Target sequence: MKWHHSLSRAYWLWIRVKRYPQYARRLGADPPVLDQLDLAMDLLWPFARRVFLMHRVDELPYGVIAIAVDVDVATVERCVADALWSVRMVRREFE

Starting antibody Fv: VH: QVQLQQPGAELVQPGTSVRLSCKASGYSLTLYRMHWVKQRPGQGLEWIGEIVSLLGIINYNEKFKTKATLTVDKSSSTAYMQLSSLTSEDSAVYYCTRLGYSEYYRNYWGQGTLVTVSA VL: DIQMTQSPASLSASVGETVTITCRASGNIDDDLAWYQQKQGKSPQLLVYNAYILADGVPSRFSGSESGTQYSLKINSLQPEDFGSYYCQHDGYFPFTFGSGTKLELK

Predicted starting complex, target first:
């Protein structure tokens, strides 16, 4: 199922358990950076967080995500932008 | 220890405005989402909106978009909600809450402020 | 907006009984659902989040489940402290609406 809510829940659990270290290493992670990523993801609207993780963890292109969650591509782009903004603002708070 | 402190009651006149406070202690207010919830006497809960001050984001329930204004004063670690053009329908308990759903963020509620709009 | 239809509005039960409260979402909320308990004169307290996960300190007699867009809170072997009001809330899409509530009363 490409866009079922069960997959979104499974991806969130998966990112926290199985993929999170890989994502964190791309950001130069150590334990404090991992905590910052958790904070940044929790600041996001849950839909935006889910869209971002579908893009970054499942490596889905925007068009596929848009179909899966029944929104236009511009909405997917905004969700990804909001996620990157959250990461930047959280990191600035700890500089 | 996380606490959200709200005044117990506000008695206000119809047609005026009131600003409700929610003082946060024990955590950094900017790193979490702060929500506001309305409960009329003997009624259920209504979500008013949230403020995510670090990101400069405020999300309102459309029902409350012209009634409520959410702000944060970082220096005093206090969240505020202003209610405008008060009517008897605004008489309620108003809660601030840090709604956390992950194992890293516990759910915390203020004790509520009873707003009474008297004629 | 996604509406949460909560039932029943009130429920009478005895200590030791098992009860179930339901909420139906008007659209897909991807298990972004929480259950709260509110005792009279007190603030709400989180019981369950992500539809299934018990909050810290919540007894194991509480459990959450889902079937499609219907979500349930089950309370096994009711205790005297379980009586009060219960609310669901989704956090999938704005606005984050609550269910209308269920008052659980001692029979």
């Amino acid at each position: 199922m490409k866009w079922h809510h069960s997959l979104s829940r499974a991806y969130w659990l998966w990112i926290r358990v199985k993929r999170y270290p890989q994502y964190a290493r791309r950001l130069g992670a150590d334990p404090p950076v991992l905590d910052q990523l958790d904070l940044a993801m929790d600041l996001l609207w849950p839909f935006a967080r889910r869209v971002f993780l579908m893009h970054r963890v499942d490596e889905l292109p925007y068009g596929v995500i848009a179909i899966a969650v029944d929104v236009d591509v511009a909405t997917v782009e905004r969700c990804v932008a909001d996620a990157l903004w959250s990461v930047r603002m959280v990191r600035r708070e700890f500089e | 220890q996380v606490q959200l402190q709200q005044p117990g009651a506000e008695l206000v006149q119809p047609g005026t405005s009131v600003r409700l406070s929610c003082k946060a202690s024990g955590y950094s207010l900017t790193l979490y989402r702060m929500h506001w919830v309305k409960q009329r006497p003997g009624q259920g809960l209504e979500w008013i909106g949230e403020i995510v001050s670090l990101l400069g984001i405020i999300n309102y329930n459309e029902k409350f978009k012209t009634k409520a204004t959410l702000t944060v004063d970082k220096s005093s670690s206090t969240a505020y909600m202003q209610l405008s053009s008060l009517t008897s329908e605004d008489s309620a308990v108003y809660y601030c809450t840090r709604l956390g759903y992950s194992e890293y963020y516990r759910n915390y509620w203020g004790q509520g402020t009873l707003v009474t709009v008297s004629a | 907006d996604i509406q949460m239809t909560q039932s029943p509005a009130s429920l009478s039960a005895s200590v030791g009984e098992t009860v179930t409260i339901t909420c139906r979402a008007s659209g897909n909320i991807d298990d972004d659902l929480a259950w709260y308990q509110q005792k009279q004169g007190k603030s709400p307290q989180l019981l369950v989040y992500n539809a299934y996960i018990l909050a810290d300190g919540v007894p194991s007699r509480f459990s959450g489940s889902e079937s499609g867009t219907q979500y349930s809170l089950k309370i096994n072997s009711l205790q005297p402290e379980d009586f009060g009001s219960y609310y669901c809330q989704h956090d999938g899409y704005f606005p984050f609406t609550f269910g209308s509530g269920t008052k659980l009363e001692l029979k």

The target is an RNA polymerase sigma factor 70 region 4 type 2 domain-containing protein from Alphaproteobacteria. Its site joins a helical, largely nonpolar surface (L39, L43, W85, M89, V90, F94) to a ridge formed by L44, W45, P46 and F47, with D38, D42, R49, R50 and E93 supplying charge. The heavy chain (HC) initially covers the helical surface, and the light chain (LC) meets the ridge and R50. Binder residues carry an HC or LC prefix and are numbered sequentially along each chain; unprefixed residues are the target's. All structures and binding outcomes here are computed predictions, not measurements.

## Mutant 1: HC L55M and LC F94V

Given HC L55M and LC F94V, the variant is expected to bind less well than the running best, the starting design. The methionine keeps leucine's packing against L43, W85, S86 and M89, but the backbone hydrogen bond to W85 disappears. The smaller valine still meets W45. The pose shifts, adding some HC contacts but breaking the salt bridge from LC D30 to R50 and weakening aromatic packing on the ridge. Neither edit can be blamed alone.

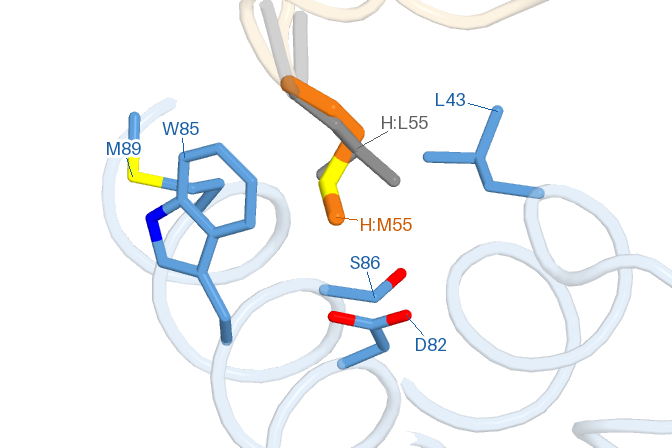
HC L55M near L43, W85 and M89, with the old side chain gray, the new one orange and target residues blue. In every panel, a dashed line is a polar contact in that particular model; a bond that most other predictions lack is treated as absent in the text.

## Mutant 2: HC E103Y

Under HC E103Y, predicted affinity goes down. The CDR-H3 glutamate has no stable partner, whereas tyrosine reaches R19 in a shifted pose. HC L55 loses its packing and hydrogen bond with W85, and LC Y93 leaves F47, which may outweigh the gain.

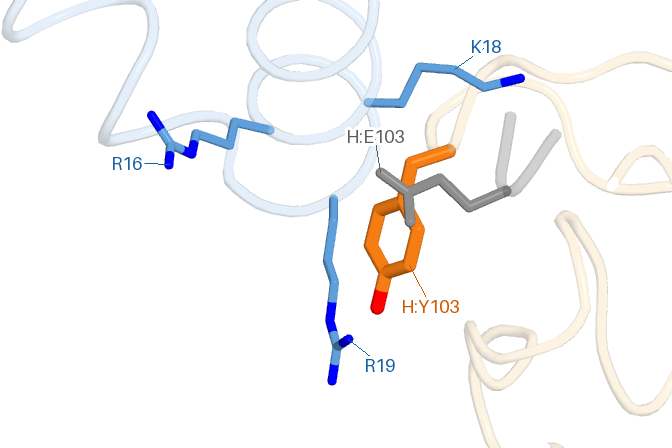
HC E103Y with R16, K18 and R19.

## Mutant 3: HC L31I and HC R33V

The variant carrying HC L31I and HC R33V is predicted to bind far less tightly than the running best. In CDR-H1, the leucine rests on L39, E93 and F94, while the arginine lies against L43 and hydrogen-bonds to the L44 backbone. Valine cannot supply that side-chain bond, but with no reliable pose and two edits, the cause remains uncertain.

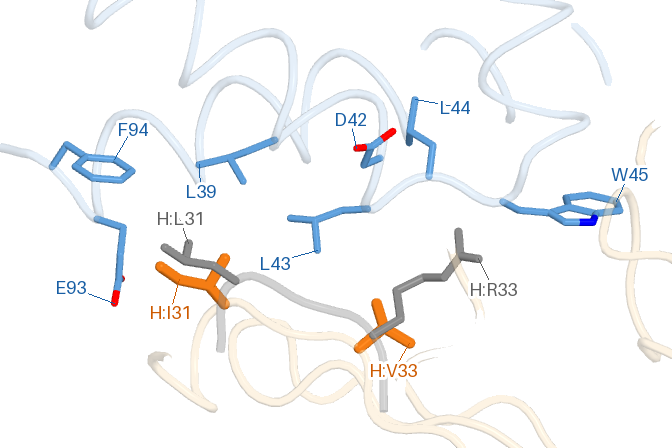
HC L31I and HC R33V laid onto the earlier pose, near L39, L43, L44 and F94.

## Mutant 4: HC R33V and HC L55Y

Modelled binding after HC R33V and HC L55Y is much weaker. The arginine is again removed, and a bulky ring replaces the CDR-H2 leucine between L43 and M89. Lost reach or crowding could be responsible, but no dependable placement emerges to distinguish them.

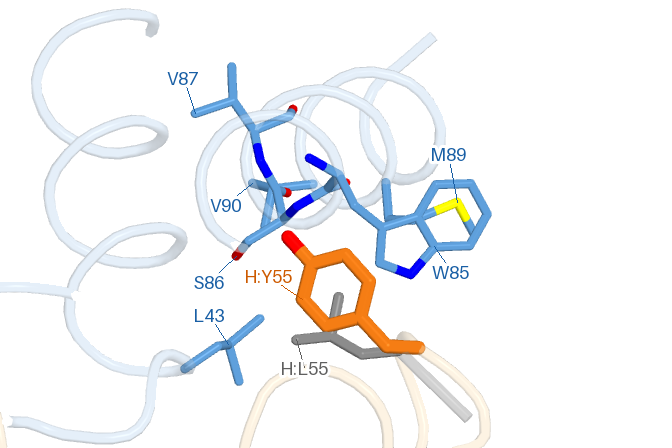
HC L55Y laid onto the earlier pose, near L43, W85 and M89.

## Mutant 5: HC L55R

The predicted grip of the HC L55R variant loosens sharply, and its position on the target becomes uncertain. The mostly nonpolar pocket that holds leucine probably accommodates a long, charged side chain poorly.

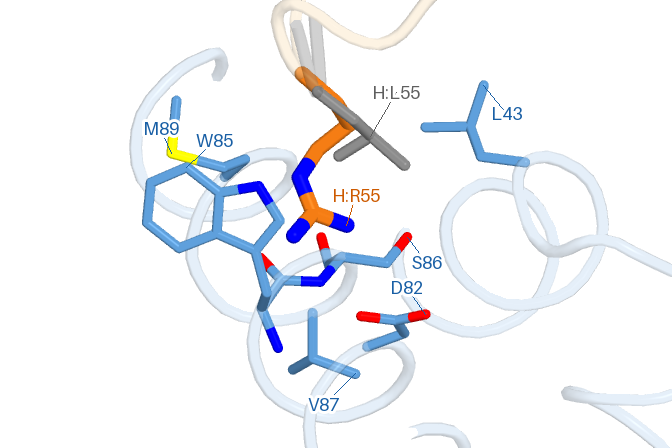
HC L55R laid onto the earlier pose, near L43, D82, W85 and M89.

## Mutant 6: LC D30G

Given LC D30G, the variant is expected to surpass the running best in binding, and the edit is carried forward. The CDR-L1 aspartate packs and pairs with R50, whereas glycine only grazes W3. These contacts do not explain the gain. LC D32 also pairs with R50, so the lost charge may be redundant, and glycine may let the loop relax.

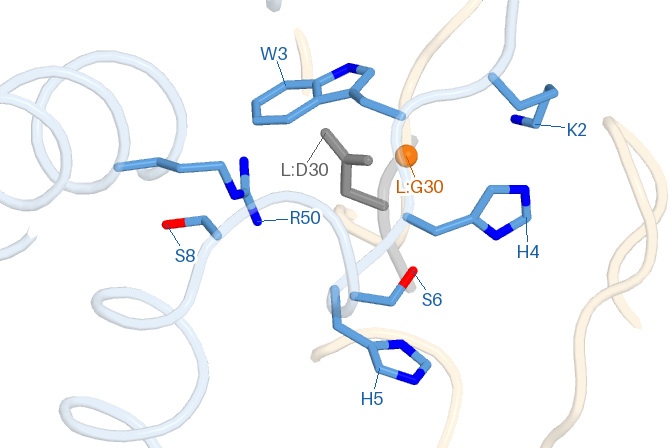
LC D30G with W3, H4 and R50.

## Mutant 7: HC Y104D and LC Y93W

Under HC Y104D and LC Y93W, computed affinity rises, and both edits are kept. In the running best, HC Y104 no longer has a stable partner, and aspartate finds none. In CDR-L3, tyrosine now meets only W45, while the larger tryptophan spans W45, F47 and V71. Broader nonpolar coverage is a plausible cause, although neither edit is tested alone.

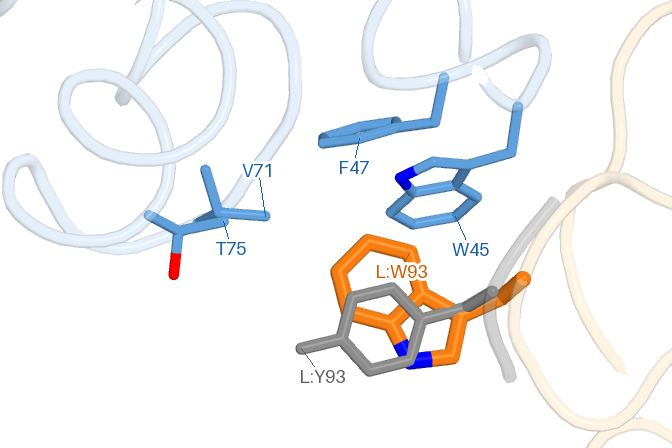
LC Y93W with W45, F47, V71 and T75.

## Mutant 8: HC T30K

The HC T30K variant is predicted to bind about as tightly as the running best and is not adopted. Threonine only brushes E93, whereas lysine packs against it and forms a salt bridge. The framework residue HC K74 loses its own bridge to E93, so one lysine apparently just replaces another.

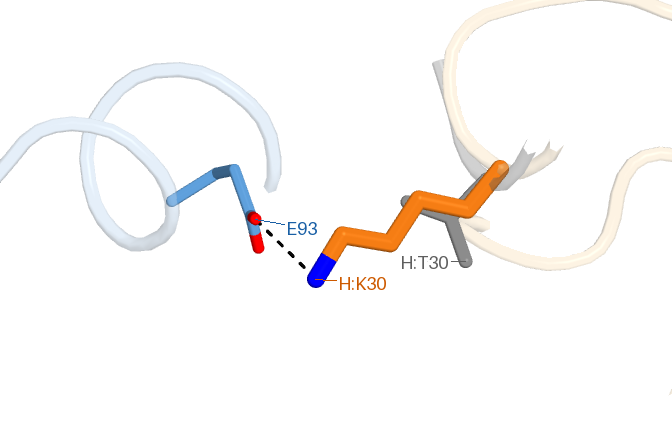
HC T30K with E93.

## Mutant 9: HC L55A

Predicted binding after HC L55A is far weaker. Alanine retains only a glancing contact with W85, giving up the backbone hydrogen bond and the packing on L43, S86 and M89. HC R33 also leaves W45. A methyl group seems too small to fill this pocket.

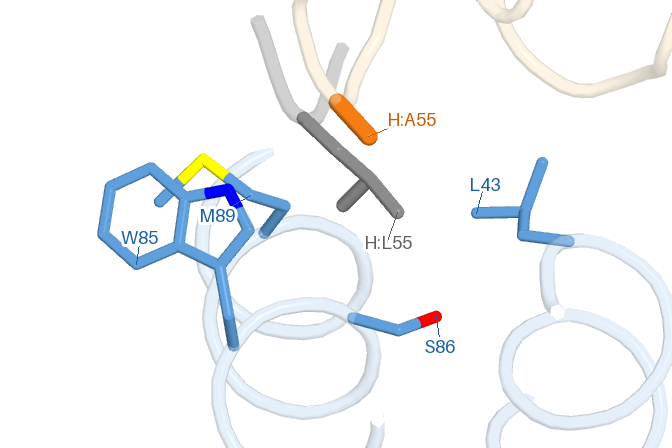
HC L55A with L43, W85, S86 and M89.

## Mutant 10: HC Y101R

The modelled grip of the HC Y101R variant tightens, making it the running best. Tyrosine only skims K18 and D42, while arginine lies against L39 and D42. HC S102 gains a backbone hydrogen bond to D42, and HC R33 trades its hydrogen bond with L44 for packing. A long, positive side chain plausibly suits this mixed nonpolar and acidic patch, although no salt bridge appears.

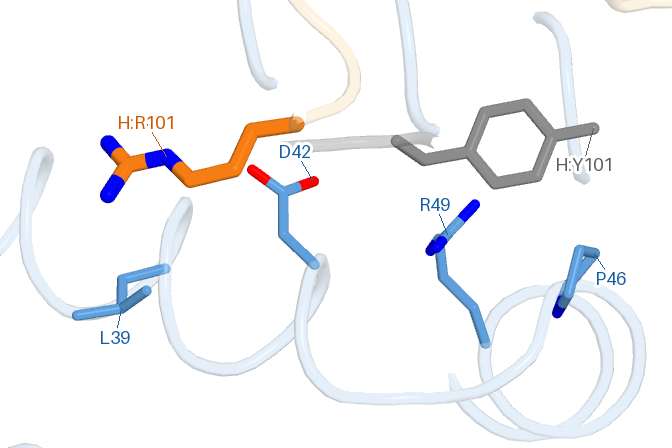
HC Y101R with L39, D42, P46 and R49.

## Mutant 11: HC E103Y

Given HC E103Y on this newer background, the variant is expected to roughly equal the running best in binding. The glutamate now sits near the like-charged D38, and tyrosine replaces that pairing with packing and a hydrogen bond. The pose shifts, however, and the seemingly better chemistry brings no net gain, so the edit is dropped. The contrast with mutant 2 suggests that its effect depends on the surrounding residues.

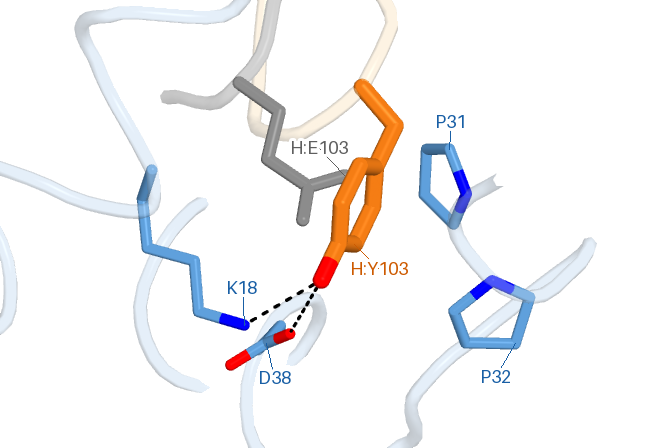
HC E103Y near K18 and D38, with the old binder laid onto the new pose.

## Mutant 12: HC E103Y and LC N50Y

Under HC E103Y and LC N50Y, predicted affinity holds about steady. In a shifted pose, HC Y103 only grazes D38. The CDR-L2 asparagine has no stable contact, and its replacement merely brushes W14 and R49. Both rings appear too peripheral to help, and neither is kept.

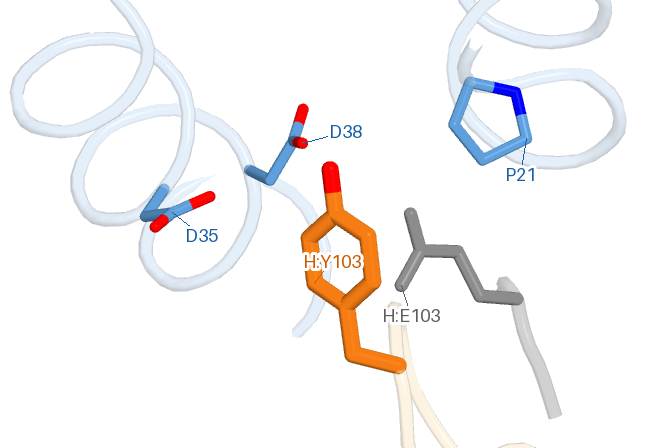
HC E103Y near P21, D35 and D38, with the old binder laid onto the new pose.

## Mutant 13: LC D91Y

The LC D91Y variant is computed to bind about as tightly as the running best, which stays unchanged. Both side chains rest on P46, suggesting that this contact needs no charge. HC R33 is no longer close to the like-charged R49, but LC D32 loses its packing on P46, and these effects may cancel.

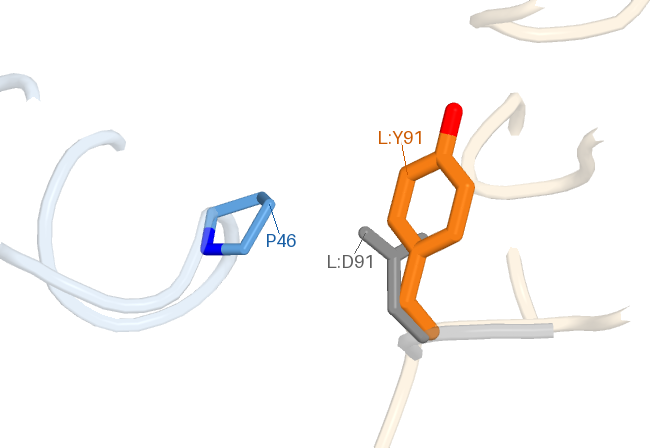
LC D91Y with P46.

## Mutant 14: HC L55E

Expected binding after HC L55E is much weaker, with no trustworthy pose. Placing a carboxylate among L43, W85 and M89 would strip it of water without providing a countercharge. Together with the arginine result, this suggests that the pocket disfavors either charge.

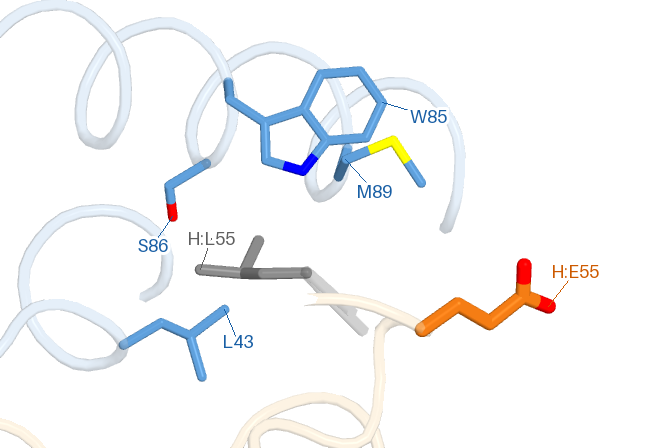
HC L55E laid onto the earlier pose, near L43, W85, S86 and M89.

## Mutant 15: LC G92A

The predicted grip of the LC G92A variant is essentially unchanged. Glycine and alanine both make only marginal contact with W45 and F47. The added methyl seems tolerated but unproductive and is not retained.

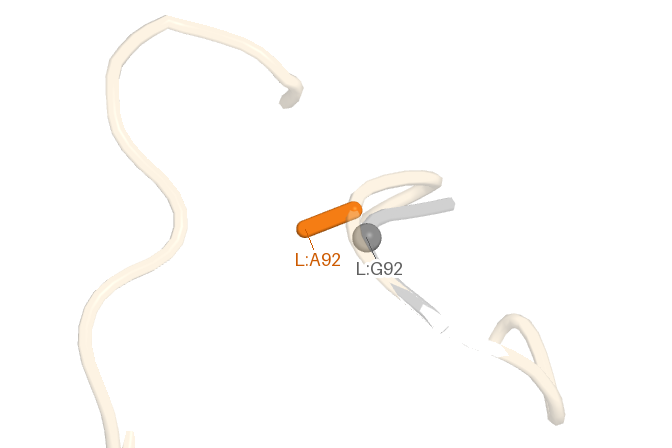
LC G92A, with no target residue close enough to draw.

## Mutant 16: HC R33Y

Given HC R33Y, the variant is expected to fall far short of the running best in binding, and it has no reliable pose. The arginine runs along L43, L44 and W45 despite the nearby R49. Since both valine variants also fare badly, its length and flexibility may matter more than any charge repulsion.

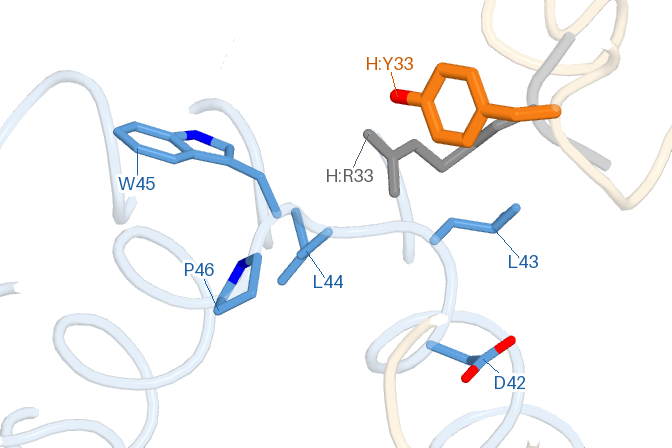
HC R33Y laid onto the earlier pose, near L43, L44 and W45.

## Mutant 17: HC S28N and LC F96Y

Under HC S28N and LC F96Y, modelled affinity falls. The serine has no stable partner, and asparagine just reaches E93. The phenylalanine packs against W45, which tyrosine only brushes. LC G92 gains a backbone hydrogen bond with F47 and LC W93 reaches T75, but packing on L44 and P46 is lost. The added hydroxyl may disturb the fit around the ridge, although the edits are not separated.

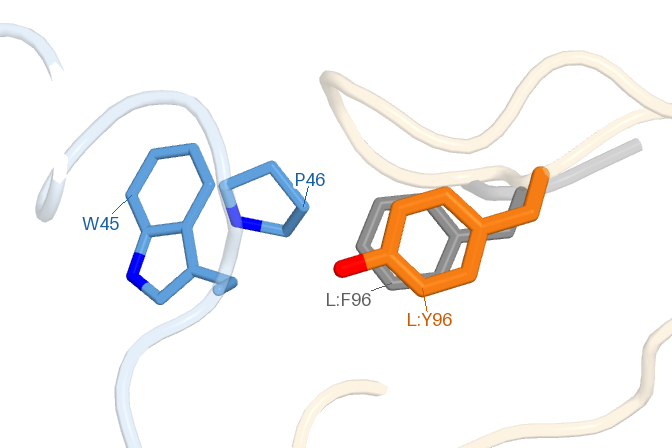
LC F96Y with W45 and P46.

## The final design and the target's preferences

The best design overall is mutant 10, which carries LC D30G, LC Y93W, HC Y104D and HC Y101R. It is predicted to bind far better than the starting design, with a confidently modelled interface.

Final sequence: VH: QVQLQQPGAELVQPGTSVRLSCKASGYSLTLYRMHWVKQRPGQGLEWIGEIVSLLGIINYNEKFKTKATLTVDKSSSTAYMQLSSLTSEDSAVYYCTRLGRSEDYRNYWGQGTLVTVSA VL: DIQMTQSPASLSASVGETVTITCRASGNIGDDLAWYQQKQGKSPQLLVYNAYILADGVPSRFSGSESGTQYSLKINSLQPEDFGSYYCQHDGWFPFTFGSGTKLELK

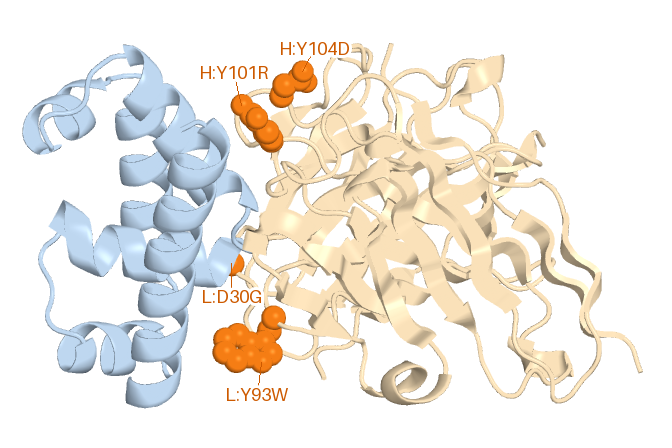
The final complex, with the target pale blue, the binder pale orange and side chains that differ from the start as orange spheres.

The predictions favor a branched, nonpolar leucine at HC 55, filling the pocket of L43, W85, S86 and M89, with HC L31, HC V52 and HC L54 covering the adjacent surface. They favor long arginines at HC 33, along L43 to W45, and at HC 101, where arginine meets L39 and D42 beside the hydrogen-bonding HC S102. On the ridge, the preferred design places tryptophan at LC 93 and phenylalanines at LC 94 and LC 96, though each was varied only alongside another edit. Glycine is favored over aspartate at LC 30, leaving LC D32 to pair with R50.

The changes to avoid are shrinking or charging HC 55 and replacing HC R33. Extra contacts at the margins, such as another lysine near E93 or tyrosine at HC 103, bring no predicted benefit.